# A nanobody against the alkaline shock family protein YloU

The surface this nanobody covers on YloU, an alkaline shock family protein from Pseudonocardia, consists of two helical stretches and their adjoining loops. It is rich in alanine, glycine and valine, with charged side chains among them. Every structure and binding effect described here is predicted by computation, not measured.

Target sequence: MPDVPDRAADVAAAVLAHPDIARLDGGPFGTVASYRPGRRRLLGVRIGAGDEPVELAVVVRLGTPLPQLAEELGAVVRGVLGPVPVEVTFSDVVSAPGPAAARPGGDRPDP

Starting nanobody: QVQLQESGGGLVQPGGSLRLSCAASGDVANIYLLGWYRQSPGKQRELVATINKYGDKSHVYSVKGRFTISRENAKNAWYLQMNSLKPEDTGVYYCHAVLELGATSWGQGTQVTVSS

The two are predicted to dock like this:
Amino acid sequence: MPDVPDRAADVAAAVLAHPDIARLDGGPFGTVASYRPGRRRLLGVRIGAGDEPVELAVVVRLGTPLPQLAEELGAVVRGVLGPVPVEVTFSDVVSAPGPAAARPGGDRPDP
Amino acid sequence: QVQLQESGGGLVQPGGSLRLSCAASGDVANIYLLGWYRQSPGKQRELVATINKYGDKSHVYSVKGRFTISRENAKNAWYLQMNSLKPEDTGVYYCHAVLELGATSWGQGTQVTVSS
Repeated sequence: MPDVPDRAADVAAAVLAHPDIARLDGGPFGTVASYRPGRRRLLGVRIGAGDEPVELAVVVRLGTPLPQLAEELGAVVRGVLGPVPVEVTFSDVVSAPGPAAARPGGDRPDP
Repeated sequence: QVQLQESGGGLVQPGGSLRLSCAASGDVANIYLLGWYRQSPGKQRELVATINKYGDKSHVYSVKGRFTISRENAKNAWYLQMNSLKPEDTGVYYCHAVLELGATSWGQGTQVTVSS
């Protein structure tokens, strides 16, 4: 039973594969999560009952306008699950990696 | 494990058309989502369109009505038909596969240049 694929994990993997996504989180109230028996809570994806939207909570890299990124993430989720409404919460914005080789003192780690 | 190879890029005038292909090899039955992304100079890689293994498609607004993602059922190939091309469509186009259990794979990219 532990190796059965689950849809929330597939959504999370697809969302994390998007290059503008730094990580998933639980949202400002910790409520965007999926619960799995005997295993860890999966943050950042909640697949609601019936006609409820799929909820995402993400930390994103600065660069892409957020309305455009919400559209892209909706397309990712619908690619995994089929036609569903999607709501995206942007929990934080972090620095994008700078353009290549901009600064001599720039061995900065990701923020 | 999946390997992806894009082809079909090139130089085209505004208003022209191109058809990109993404050929997959390896564990292709495990691909449940394929996307096309593009990267213009000085920008981050952005999603263009997705298609799942059931044929459900989604396109971002900037390409809706001009680009169509598709899959050839008899082959391990996906396509992006690009019509009414504009200079802002210039960039490197990548196919990207998401497999079951979370593994992902990127192709090497194919250059599309739209200029007079």

Residues are numbered sequentially along each chain, not by an antibody scheme. Each variant is built on and compared with the reference, the best design so far.

## 1. H96V

The binder's His96, in CDR3, rests against target Ala17. The swap brings a predicted loss of affinity, and the reference stands. The variant has no reliable pose, but valine may be too short to replace the ring.

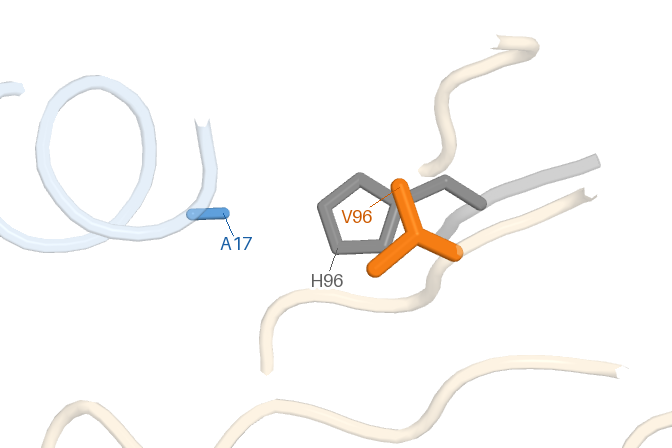
H96V beside target Ala17, with the old side chain gray, the new one orange and target residues blue. Each close-up shows one of several predicted models, with close polar atoms joined by dashes; only those that persist from model to model count as bonds in the text.

## 2. S58Y and V98I

Ser58 in the binder's CDR2 touches target Ala75, and Val98 in CDR3 touches Ala14. Swapping in tyrosine and isoleucine is expected to make a much weaker binder, so neither is kept. No dependable pose emerges. Both swaps add bulk, and either could crowd the helices.

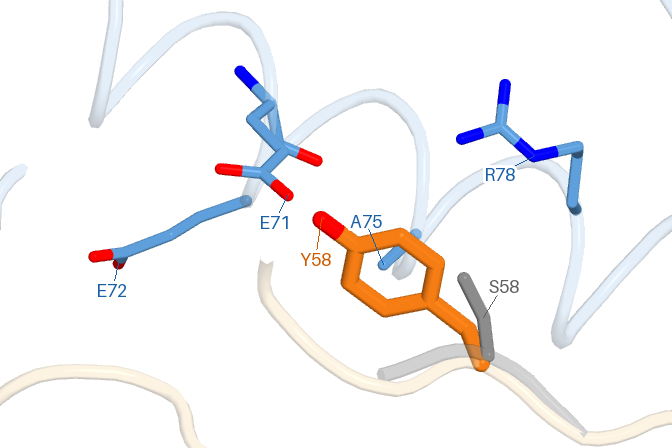
S58Y laid onto the earlier pose, near target Glu71, Glu72, Ala75 and Arg78.

## 3. S58R and G102T

The binder's Ser58 contacts target Ala75, while Gly102 in CDR3 only grazes Ala13. This variant should, by prediction, bind far less tightly than the reference and is dropped. Its placement is uncertain. Arginine might be repelled by the target's nearby Arg78, though threonine could also strain CDR3.

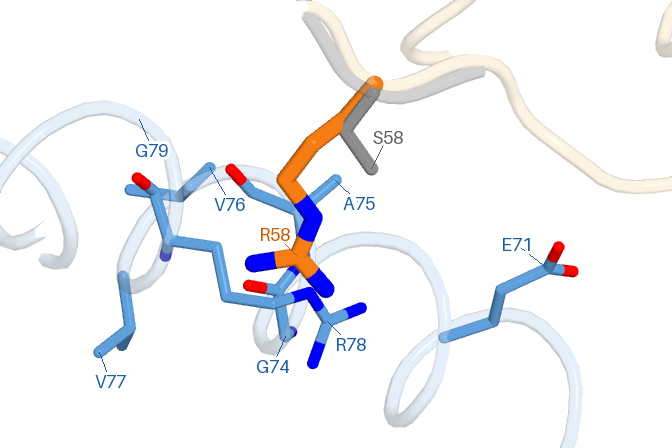
S58R laid onto the earlier pose, near target Glu71, Ala75 and Arg78.

## 4. N52I and V98T

Asn52 in the binder's CDR2 lies against target Gly79 and hydrogen-bonds to its backbone, while Val98 meets Ala14. Predicted affinity falls sharply, and the pair is discarded. No trustworthy pose results. Isoleucine cannot form the side-chain hydrogen bond and threonine makes a nonpolar contact more polar, so either may contribute.

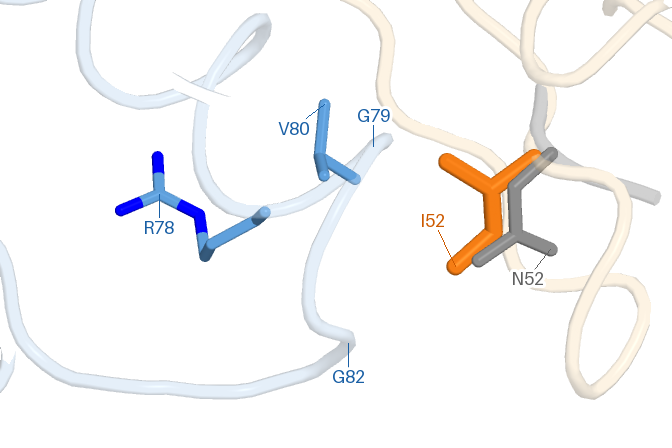
N52I laid onto the earlier pose, near target Gly79 and Val80.

## 5. S58D

Here the binder's Ser58, beside target Ala75, changes alone. Aspartate is predicted to make a much stronger binder, which becomes the reference.

Asp58 keeps the Ala75 contact and forms a salt bridge with target Arg78. This charge pairing probably explains the gain and would not be available to tyrosine or arginine. Elsewhere, the binder's Gln44 gains a hydrogen bond to the backbone of target Thr64, while its Arg45 leaves target Pro19.

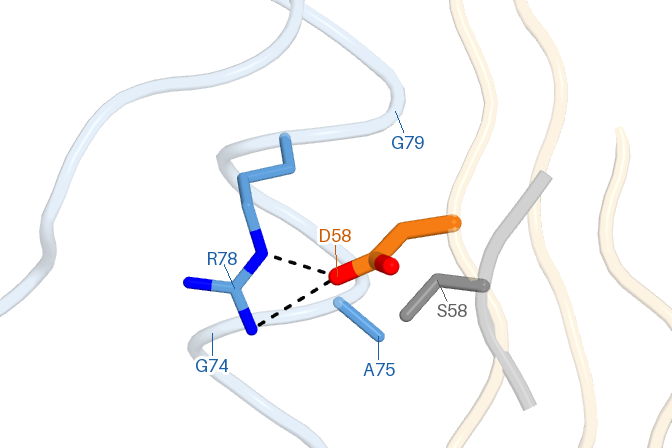
S58D beside target Ala75 and Arg78.

## 6. V98W

In the new reference, the binder's Val98 lightly brushes target Ala13, Ala14 and Ala17. The V98W variant is expected to bind far less tightly and is set aside.

Trp98 reaches target Ala14 and Val76, but the pose shifts. The binder's Tyr32 loses its hold on target Asp10, and its Tyr37 parts from His18. The indole appears too large to fit without displacing the nanobody.

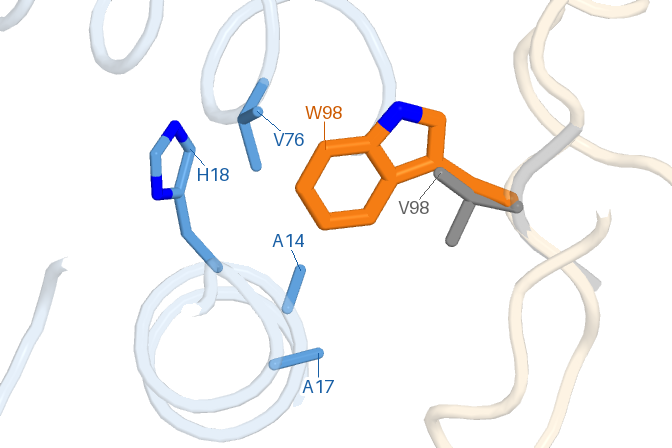
V98W near target Ala14, Ala17 and Val76, with the old binder laid onto the new pose.

## 7. D56Y and A103G

Asp56 in the binder's CDR2 touches target Gly82, whereas Ala103 in CDR3 has no lasting contact. The result is a predicted gain in affinity, and both swaps enter the reference.

Tyr56 covers target Leu81 as well as Gly82, while Gly103 still makes no consistent contact. A ring over the helix end is a plausible cause, but a change in CDR3 flexibility cannot be excluded.

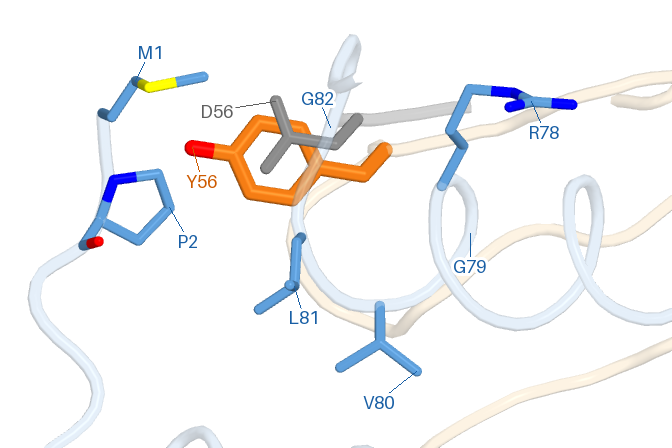
D56Y beside target Leu81 and Gly82.

## 8. L33I and N52D

Leu33 in the binder's CDR1 lies against target Gly79 and Val80, and Asn52 now hydrogen-bonds to the backbone of both. Together the swaps leave a much weaker predicted binder and are not retained. The pose is unresolved, and either altered branching at 33 or the new charge at 52 could be responsible.

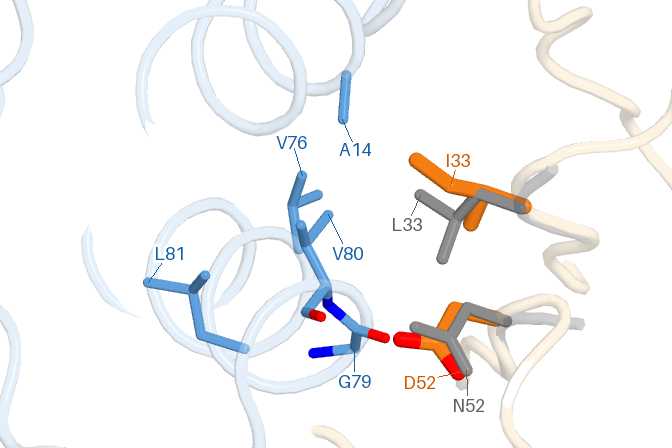
L33I and N52D laid onto the earlier pose, near target Val76, Gly79 and Val80.

## 9. N52D

This variant changes only the binder's Asn52, which bonds to the backbone of target Gly79 and Val80. It is predicted to bind far less tightly than the reference, which stays.

Again no reliable pose appears, so N52D suffices for a large loss. Asparagine probably donates hydrogen bonds to carbonyls exposed at the helix end. Neither aspartate nor isoleucine can do this, and a negative charge is poorly suited to those oxygens.

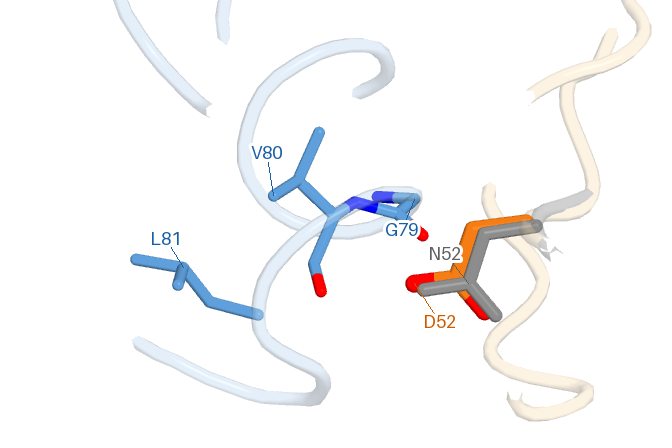
N52D laid onto the earlier pose, near target Gly79, Val80 and Leu81.

## 10. K57S and D58Y

The binder's Lys57 only skims target Arg78, while Asp58 forms the salt bridge to it and touches Ala75. Computed affinity drops steeply, and neither swap survives. The variant cannot be placed with confidence. Removing the salt bridge is the likely cause, although K57S is not tested alone.

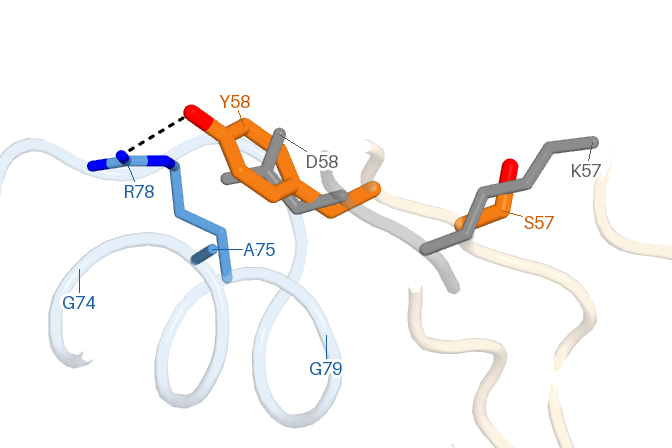
D58Y and K57S near target Ala75 and Arg78.

## 11. Y32I

Tyr32 in the binder's CDR1 contacts target Asp10 and Val80. Swapping in isoleucine yields a much stronger predicted binder and a new reference.

Ile32 retains only the Asp10 contact, but others tighten: the binder's Leu33 meets target Val76, Thr50 meets Ala75, and Val98 meets Ala13. The smaller side chain seems to let its neighbours settle closer to the helices.

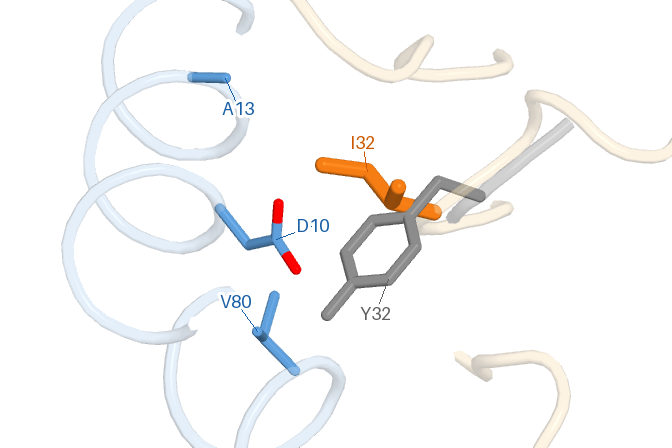
Y32I near target Asp10, Ala13 and Val80.

## 12. G102W

The binder's Gly102 makes only glancing contact with target Ala13. The G102W variant is expected to bind about as well as the reference, which is retained. Trp102 spreads over target Ala12, Ala13 and Leu16. There appears to be room here, but the contacts do not explain why filling it brings no benefit.

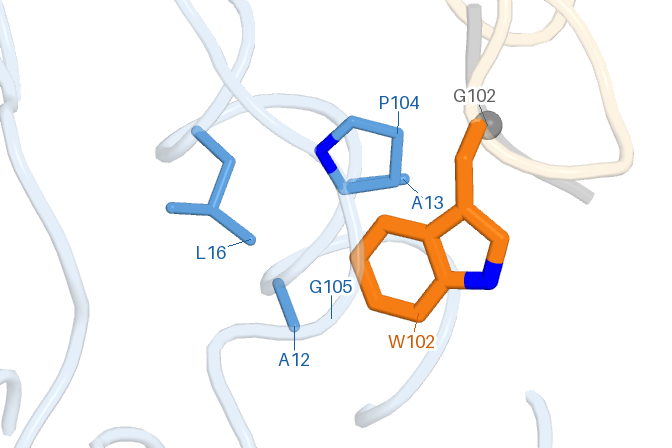
G102W beside target Ala12, Ala13 and Leu16.

## 13. L33F and Y56F

The binder's Leu33 touches target Val76, Gly79 and Val80, and Tyr56 covers Leu81 and Gly82. Predicted affinity is roughly unchanged, so the reference remains.

Phe33 adds target Ala14 and Phe56 adds Val80. The binder's Thr50 reaches target Val76, and Asn52 touches Val80 and now bonds to Gly79 through its own backbone instead of its side chain. However, the binder's Ile32 leaves target Asp10, and its Glu46 loses a hydrogen bond to Gln68. These changes may cancel.

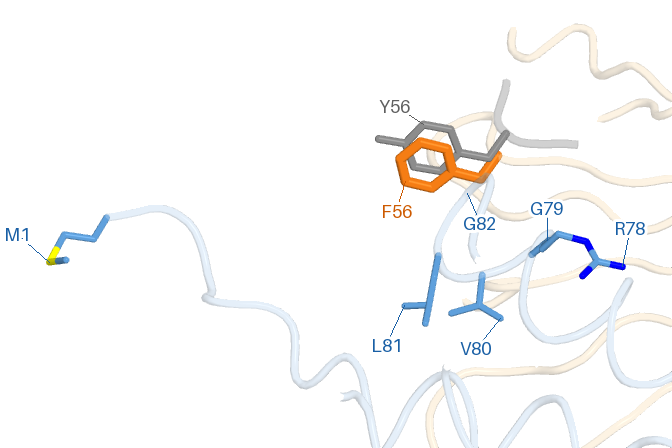
Y56F near target Val80, Leu81 and Gly82.

## 14. T50M

Thr50 in the binder's CDR2 sits against target Ala75 and hydrogen-bonds to its backbone. Methionine is predicted to leave a much weaker binder and is rejected.

Met50 touches target Val76 instead, without the hydrogen bond. The binder's Leu33 loses target Val76, and its Val60 loses Glu72. The longer side chain probably both removes a polar anchor and pushes its neighbours away.

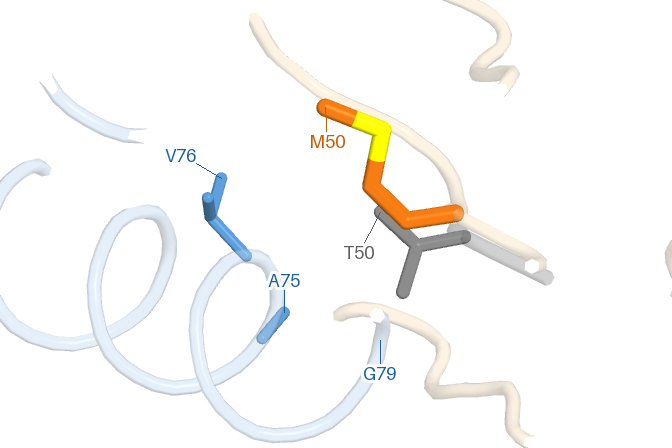
T50M near target Ala75, Val76 and Gly79.

## 15. L33A and D58E

The binder's Leu33 covers target Val76, Gly79 and Val80, while Asp58 touches Ala75 and pairs with Arg78. This variant is expected to bind far less tightly and is not carried forward.

Glu58 preserves the salt bridge, but Ala33 scarcely reaches target Gly79 and the pose shifts. The binder's Asn52 loses its hydrogen bonds and Thr50 loosens from target Ala75, although Arg45 gains Pro19 and Tyr56 gains Arg78 and Pro83. Lost nonpolar contact at 33 is a likely cause, but the longer acid could also move the binder.

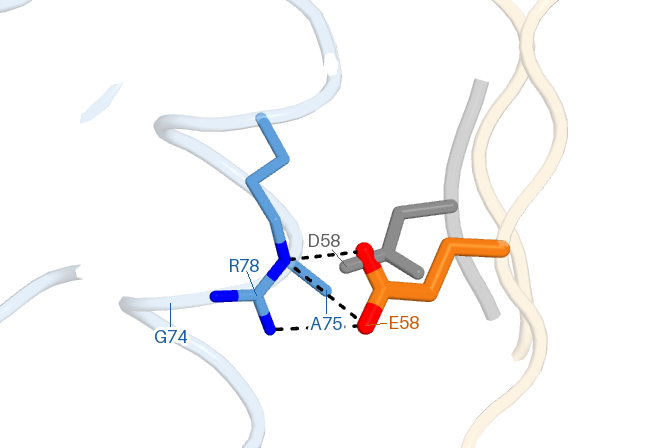
D58E beside target Ala75 and Arg78.

## 16. Y56F

This swap removes only the hydroxyl of the binder's Tyr56, which lies over target Leu81 and Gly82. Predicted affinity is about level with the reference, which is kept. Phe56 makes the same contacts, suggesting that the hydroxyl is dispensable and that L33F was also nearly neutral in variant 13.

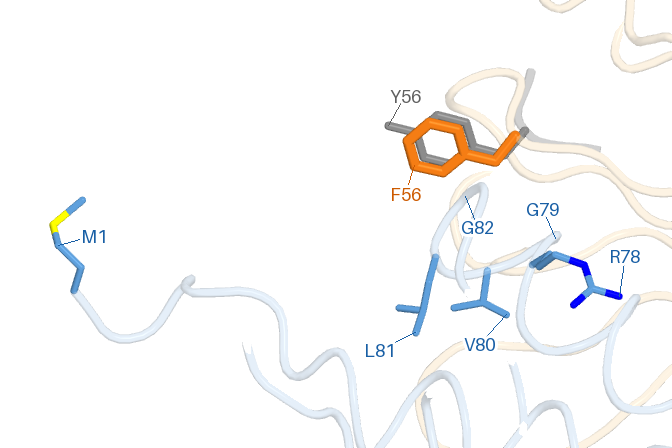
Y56F beside target Leu81 and Gly82.

## What the target asks of a binder

The best design is variant 11, carrying Y32I, D56Y, S58D and A103G. Its interface is confidently modelled, and its predicted binding is far stronger than that of the starting nanobody.

Final sequence: QVQLQESGGGLVQPGGSLRLSCAASGDVANIILLGWYRQSPGKQRELVATINKYGYKDHVYSVKGRFTISRENAKNAWYLQMNSLKPEDTGVYYCHAVLELGGTSWGQGTQVTVSS

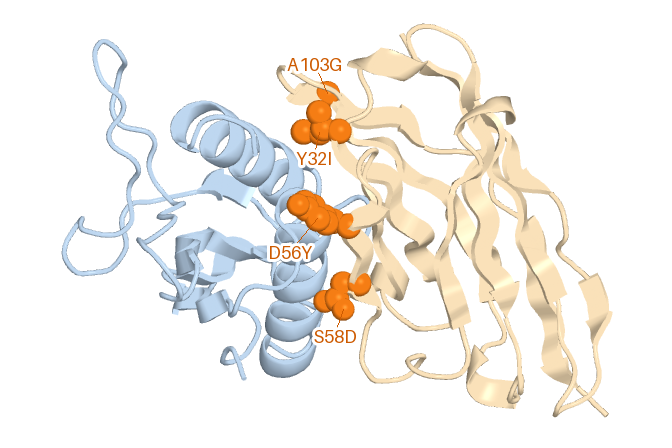
The final complex, with the target pale blue, the binder pale orange and side chains that differ from the start as orange spheres.

The predictions favor precise polar contacts from the binder's CDR2: aspartate at 58 opposite target Arg78, threonine at 50 against the Ala75 backbone, and asparagine at 52 against the Gly79 and Val80 backbone. Tyrosine and phenylalanine serve equally at 56, over target Leu81 and Gly82.

Around these, the predictions favor closely fitting side chains: isoleucine at binder position 32, leucine or probably phenylalanine at 33, histidine at 96 and valine at 98. The framework extends the interface, though no variant tests it. Its Tyr37 and Trp106 meet target Pro19, while Glu46, Leu47 and Tyr61 hydrogen-bond to target Gln68, Glu72 and Glu71, respectively.

The swaps to avoid are those that remove hydrogen-bond donors at binder positions 50 and 52, give up the acid at 58, shorten 96 or place a large ring at 98. Truncating 33 is also suspect. Extra contact alone, as with tryptophan at 102, brings no predicted advantage.